# Mutating a minibinder against a bacterial GYD domain protein

The target is a bacterial GYD domain-containing protein.

Target sequence: METYIIHSEMTEKGLSEIANIPLVAEEIGQKLKEQGGELKGFYKTMGVIDYVAIIEAPNDKIALAAVMAFALTGYFNGTTLKAFTMKQMKDSLEITKKFK

Starting minibinder: SKAKRAKMSSAERREYLFSLVLEFFKKNGITYSEIFDEAEKSRAAELLAGALFLAGIDPDNATEEDFKEGIEGLSESMLDHLAEALEEYLAAQ

Every structure and outcome here comes from a computed assessment of the interface, and none was measured.

## 1. G50M

The binder's G50, in helix 4, lightly brushed the target's M68, A69 and L72. With methionine there, the design was predicted to bind far more weakly than the start, and the model could not place it reliably. Glycine has no side chain and lets helices approach closely, so methionine probably had nowhere to fit.

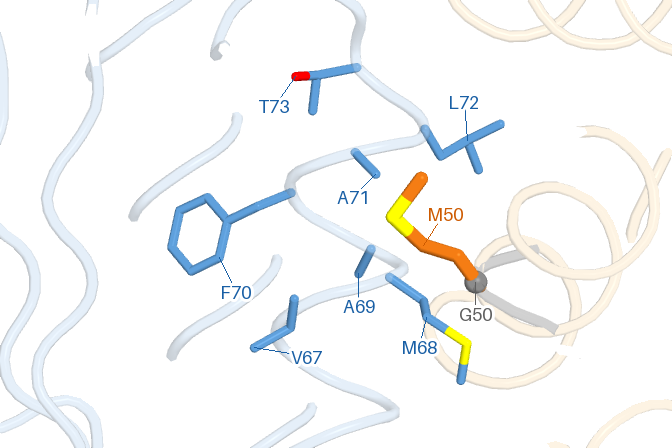
G50M overlaid on the earlier pose near target M68, A69 and L72, with the old residue gray, the new one orange and the target blue. Throughout, dashed lines are the polar contacts of just the one model drawn; the discussion ignores those that don't recur across predictions.

## 2. L47I

Also in helix 4, the binder's L47 rested against target A71 and L72. Swapping it for isoleucine brought a large predicted loss and left the binding mode uncertain. The two residues are equally large, but isoleucine branches right next to the backbone, which may suit this snug spot less well.

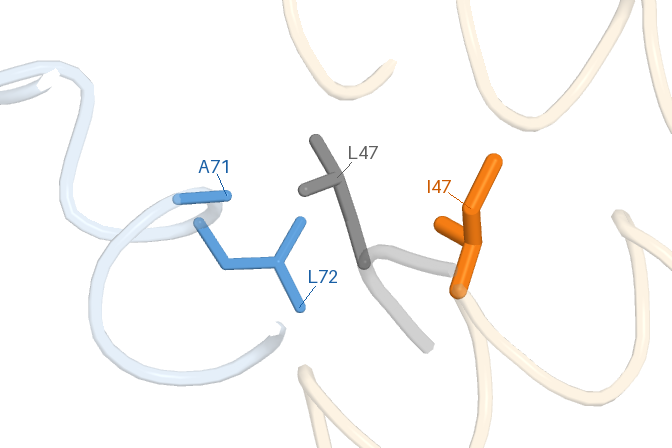
L47I beside target A71 and L72.

## 3. T31A

T31 sat in a binder loop and had no lasting contact with the target. The alanine variant scored above the start and became the best design so far.

A31 did not engage the target either. Elsewhere, the binder's H81 gained hydrogen bonds to the backbone of target L72 and G74 while giving up its packing against L72. Any benefit was presumably indirect.

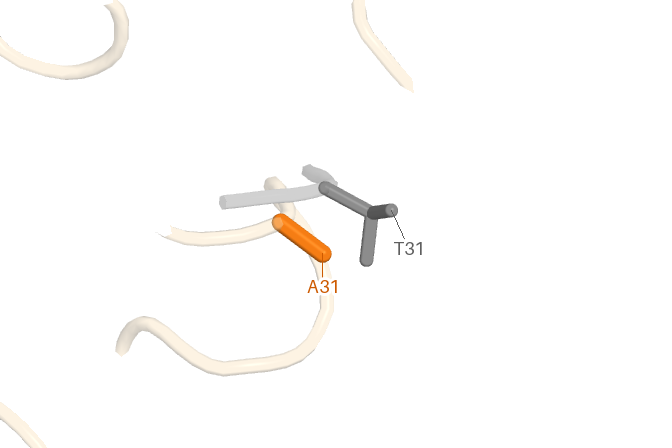
T31A, with no target residue near enough to draw.

## 4. A49L and L82F

The binder's A49, in helix 4, lay against target M68, while L82 in helix 6 grazed target L72. Enlarging both gave a design that scored far below the best so far, with no dependable pose. Crowding is plausible, though either mutation could have caused it.

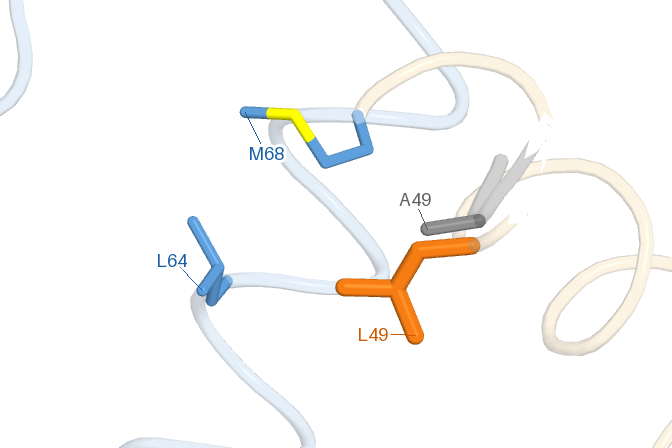
A49L near target L64 and M68.

## 5. G50D

Aspartate replaced the binder's G50, which skimmed target A65, M68, A69 and L72. Predicted binding was much weaker, and no clear complex emerged. Burying a charge against nonpolar residues is costly, but uncharged methionine had also fared badly, so lack of room is the likelier shared explanation.

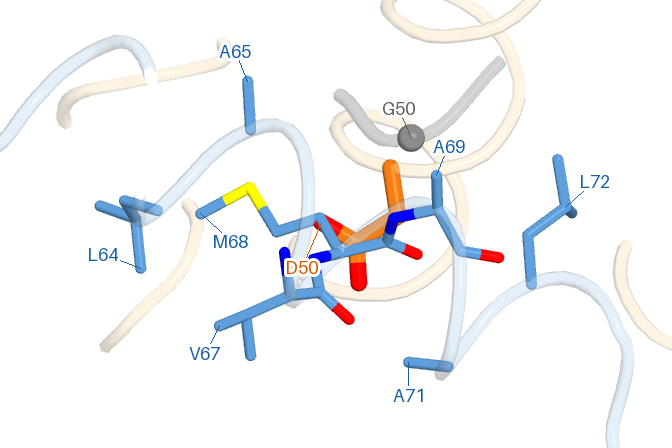
G50D overlaid on the earlier pose near target A65, M68, A69 and L72.

## 6. N61K and E84D

Neither the binder's loop residue N61 nor E84 in helix 6 held a contact with the target. Changing them together produced a predicted gain, and both mutations were carried forward alongside T31A.

The new side chains also stayed clear of the target. The binder's S77 added a hydrogen bond to target Y75, and H81 traded its backbone hydrogen bonds to target L72 and G74 for renewed packing on L72. That reversed the shift seen in trial 3, so these contacts offer no simple explanation.

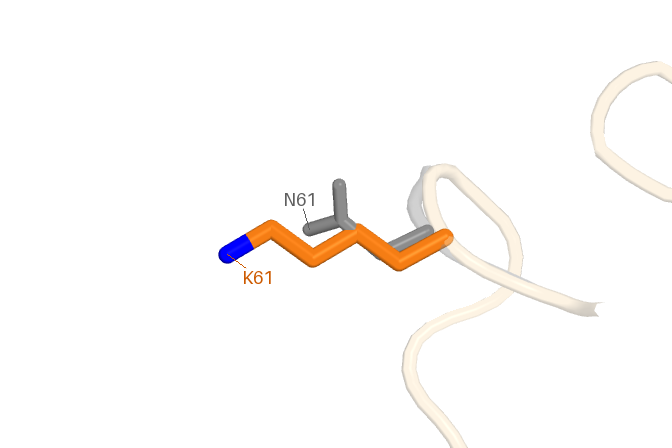
N61K, with no target residue within drawing range.

## 7. F36Y and A51V

F36, in the binder's helix 3, leaned on target K61, A65 and M68. A51, in helix 4, only just reached target L72. The double mutant was predicted to bind far more weakly than the best design so far.

Y36 kept the same partners, and V51 pressed against L72. The binder's L54 gained a backbone hydrogen bond to target K31, while A39 lost touch with target M68. The added hydroxyl or the bulkier valine may have strained the fit, but the contacts do not account for so large a drop.

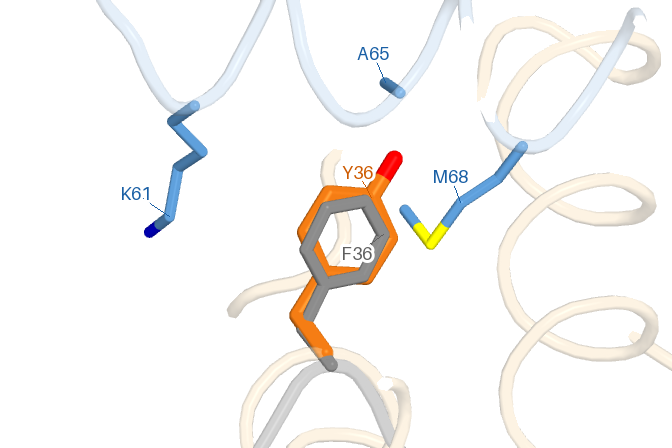
F36Y with target K61, A65 and M68.

## 8. G50M, L54Y and P59Q

Binder G50 lay close to target M68, A69 and L72, L54 in helix 4 met target E27 and A69, and the loop residue P59 grazed target K61. Mutating all three led to a large predicted loss and an unresolved pose. G50M had done as much alone, so little can be learned about the other two.

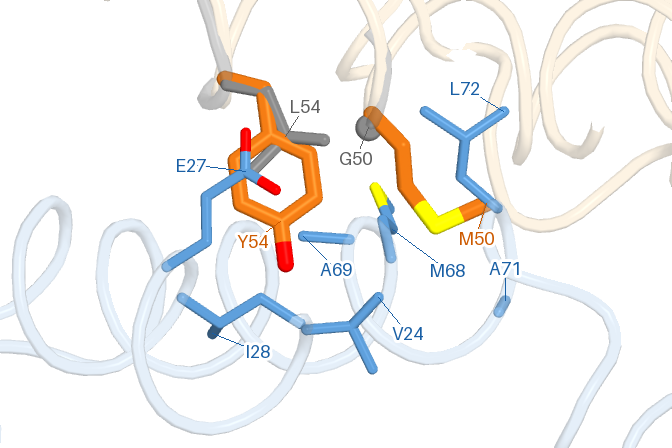
L54Y and G50M overlaid on the earlier pose near target E27, I28, M68, A69 and L72.

## 9. L47I and L82E

The binder's L47 contacted target A71 and L72, and L82 brushed L72. This pair of mutations scored far below the best design so far.

The model did place the complex. I47 kept L72 but lost A71, while E82 remained at the edge of L72. Binder F53, L54 and H81 picked up target Q35, L72 and T73, respectively, showing that extra contacts need not mean a better prediction. Isoleucine's shape is a suspect, as is a new charge beside a leucine.

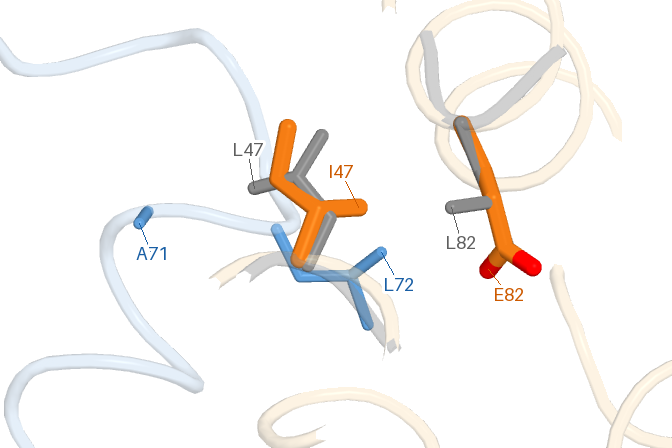
L47I and L82E near target A71 and L72.

## 10. E46S, L47I and M78N

Binder E46, in helix 4, lay along target M68 and A71, with L47 against A71 and L72. M78, in helix 6, covered target L72 and T73. The triple mutant was expected to bind much more weakly and had no convincing pose. Serine and asparagine offer less nonpolar surface than the residues they replaced, although L47I alone might explain the result.

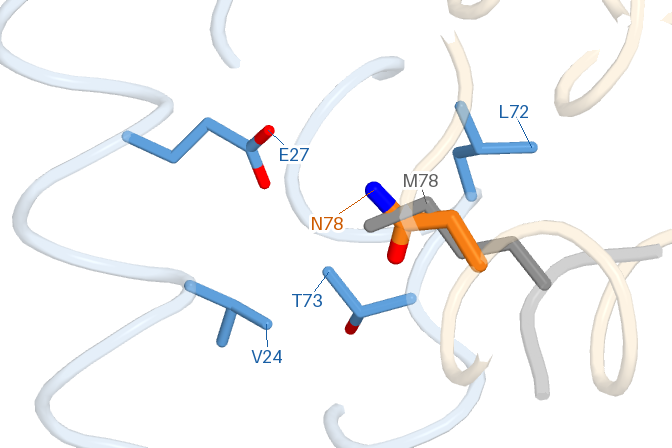
M78N among target V24, E27, L72 and T73.

## 11. F36L, S77T and H81Y

The binder's F36 touched target K61, A65 and M68. In helix 6, S77 hydrogen-bonded to target K13, E17 and Y75, and H81 sat against target L72 and G74. A large predicted loss followed, with the binder's placement left in doubt. Threonine keeps a hydroxyl, but its extra methyl might disturb those hydrogen bonds. The smaller leucine or larger tyrosine could equally be responsible.

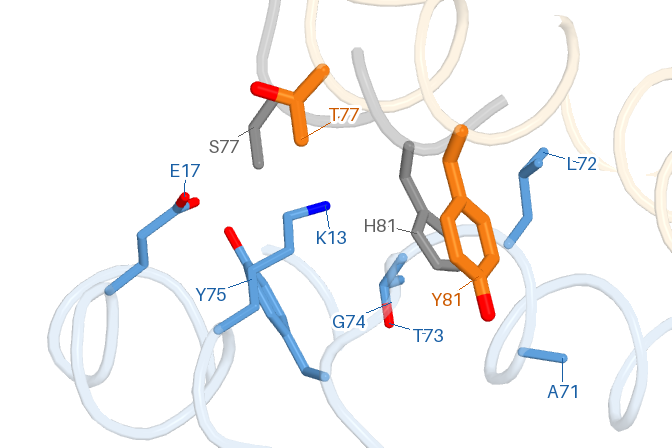
H81Y and S77T near target K13, E17, L72, G74 and Y75.

## 12. E40P

E40, in the binder's helix 3, made no consistent contact with the target. Proline left predicted binding about the same, and the mutation was not kept. P40 formed no contacts either. Proline often disrupts helices, but this position seemed to tolerate it.

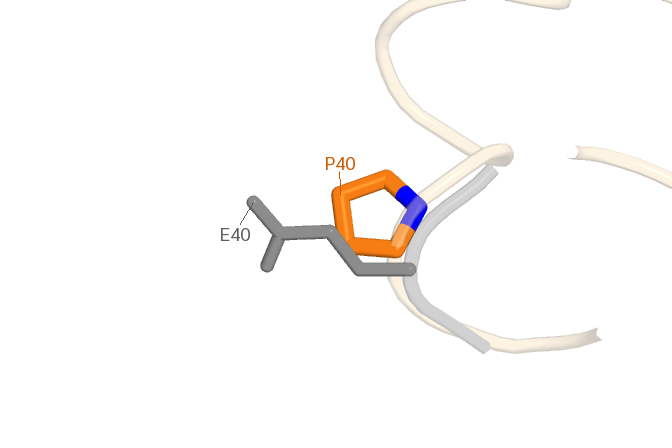
E40P, with no target residue close enough to show.

## 13. R43K, F53H and S77T

In helix 4, the binder's R43 brushed target A71, and F53 nestled among target K31, L32, A65, A66 and A69. Binder S77 hydrogen-bonded to target K13, E17 and Y75. The variant scored far below the best design so far and could not be positioned with confidence. Histidine is smaller and more polar than phenylalanine, probably a poor match for that largely nonpolar pocket, but its effect was not isolated.

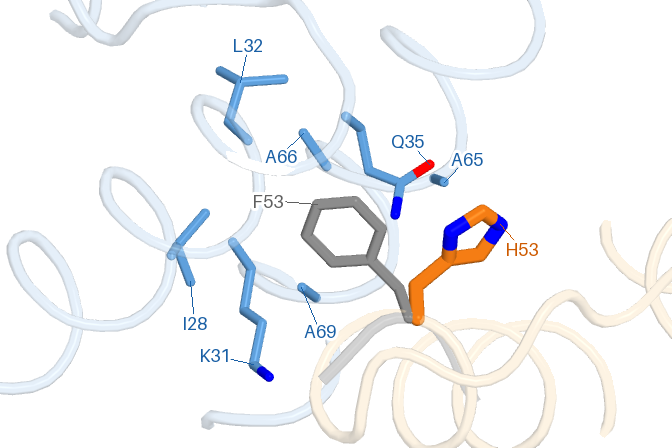
F53H overlaid on the earlier pose among target K31, L32, A65, A66 and A69.

## 14. L47I and H81N

Both binder residues bordered target L72, with L47 also reaching A71 and H81 reaching G74. Together, the mutations were predicted to weaken binding sharply, and no trustworthy pose resulted. Asparagine lacks histidine's flat ring for packing, yet the presence of L47I prevents a separate verdict on it.

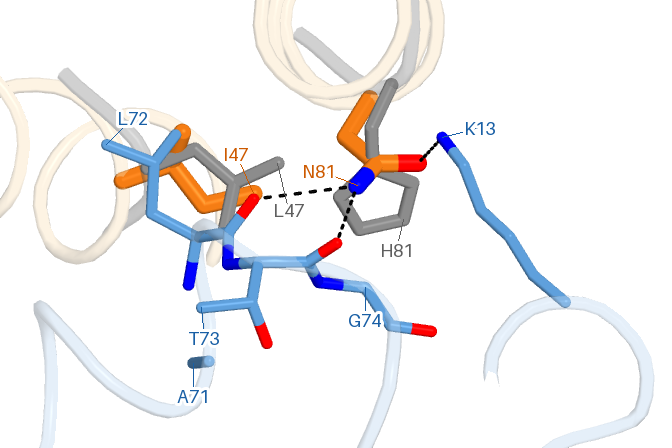
H81N and L47I near target A71, L72 and G74.

## 15. E46L and L47P

The binder's E46 rested on target M68 and A71, and its neighbor L47 on A71 and L72. Replacing both caused a large predicted loss, without a settled binding mode. Proline removes leucine's reach and a backbone hydrogen bond donor, so it may have distorted helix 4 and masked any effect of E46L.

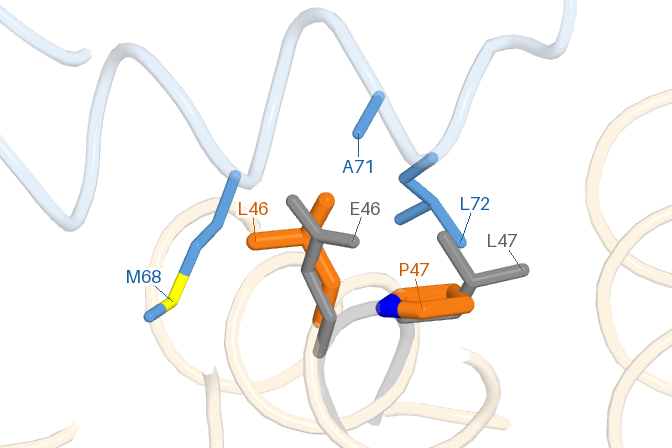
E46L and L47P beside target M68, A71 and L72.

## 16. A49I, D60Y and L82F

At this stage, binder A49 only grazed target M68, and L82 grazed target L72. The binder's loop residue D60 formed a salt bridge with target K61. The combination scored far below the best design so far, and its pose was unreliable. Tyrosine cannot preserve the charge pair, and the other mutations may have added too much bulk.

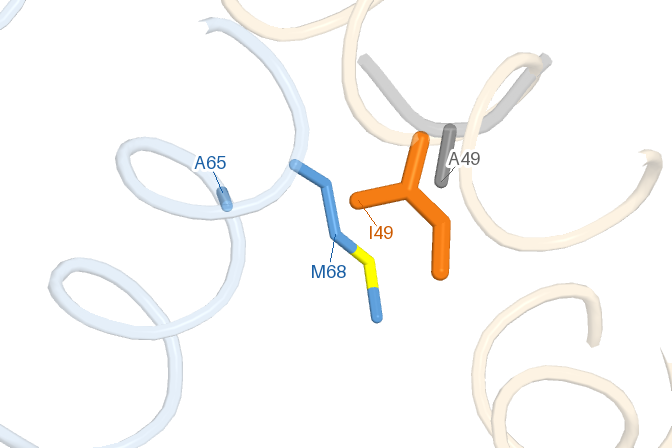
A49I near target A65 and M68.

## 17. F53H, L54S and L82E

Binder F53 filled the pocket around target K31, L32, A65, A66 and A69. Beside it, L54 met target E27 and A69, while L82 skimmed target L72. Predicted binding became far weaker, and the model found no firm arrangement. All three mutations made hydrophobic residues more polar, which probably reduced the benefit of burying this surface.

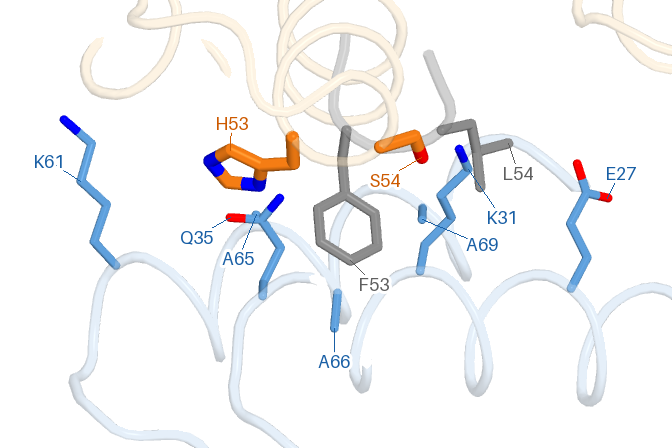
F53H and L54S overlaid on the earlier pose near target E27, K31, A65, A66 and A69.

## 18. A39L, A49V and L74R

The binder's A39, in helix 3, sat against target M68, which A49 touched only lightly. Binder L74, in a loop, brushed target L72. This variant was predicted to bind more tightly, and all three mutations were kept.

L39 reached target L64, V49 settled against A65 and M68, and R74 lay against L72, plausibly using its nonpolar stem. Binder F36 exchanged target A65 and M68 for L64, L54 gained target I28, and E46 lost target A71. Fuller hydrophobic packing may explain the gain, though no single mutation can be credited. Valine might fit where leucine and isoleucine were too large, but both of those were tested alongside L82F.

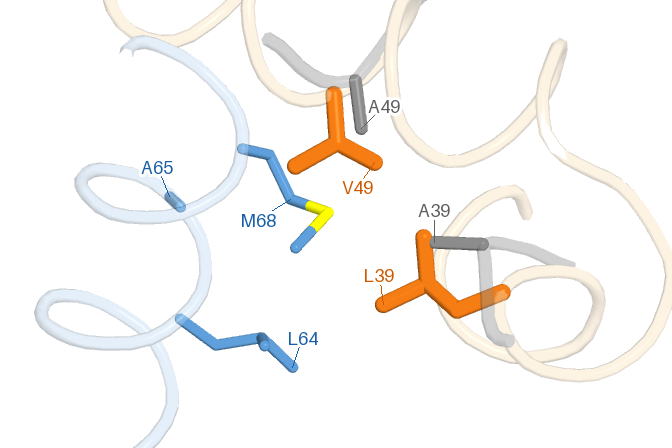
A49V and A39L with target L64, A65 and M68.

## What this target wants from a binder

The best design overall came from trial 18 and carried T31A, A39L, A49V, N61K, L74R and E84D. It scored far above the start, with a confidently predicted interface.

Final minibinder: SKAKRAKMSSAERREYLFSLVLEFFKKNGIAYSEIFDELEKSRAAELLVGALFLAGIDPDKATEEDFKEGIEGRSESMLDHLADALEEYLAAQ

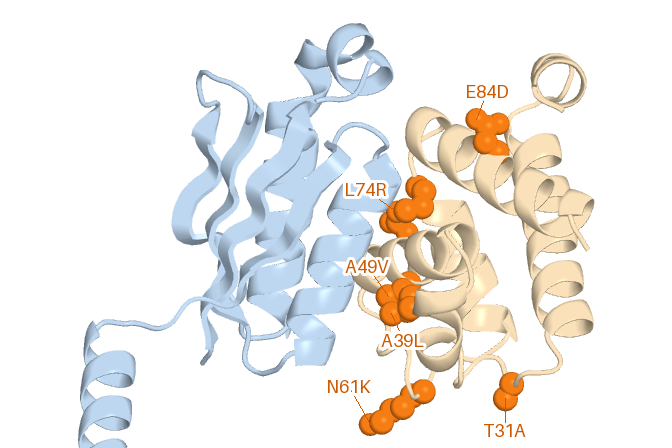
The final complex, with the target pale blue, the binder pale orange and side chains that differ from the start as orange spheres.

The predictions favored close, mostly nonpolar packing along the target helix running from K61 to T73. Binder helix 4 carried much of it: L47 on target A71 and L72, a modest valine at 49 on A65 and M68, the F53 ring in the pocket between L32 and A65, and L54 on E27, I28 and A69. The hydrophobic binder residues F36 and L39 covered target L64, while M78, R74 and the H81 ring surrounded target L72.

Polar contacts flanked this core. The best design kept the acidic binder D60 paired with target K61, the small S77 hydrogen-bonded to target K13 and E17, and H81 bonded to the backbone of target A71.

The clearest advice from the predictions is to keep glycine at binder position 50 and leucine at 47, where single mutations caused large losses. They also argued against polar residues at 53, 54 and 78, removing the charge at 60, and phenylalanine or glutamate at 82, although those changes were tested only in combination.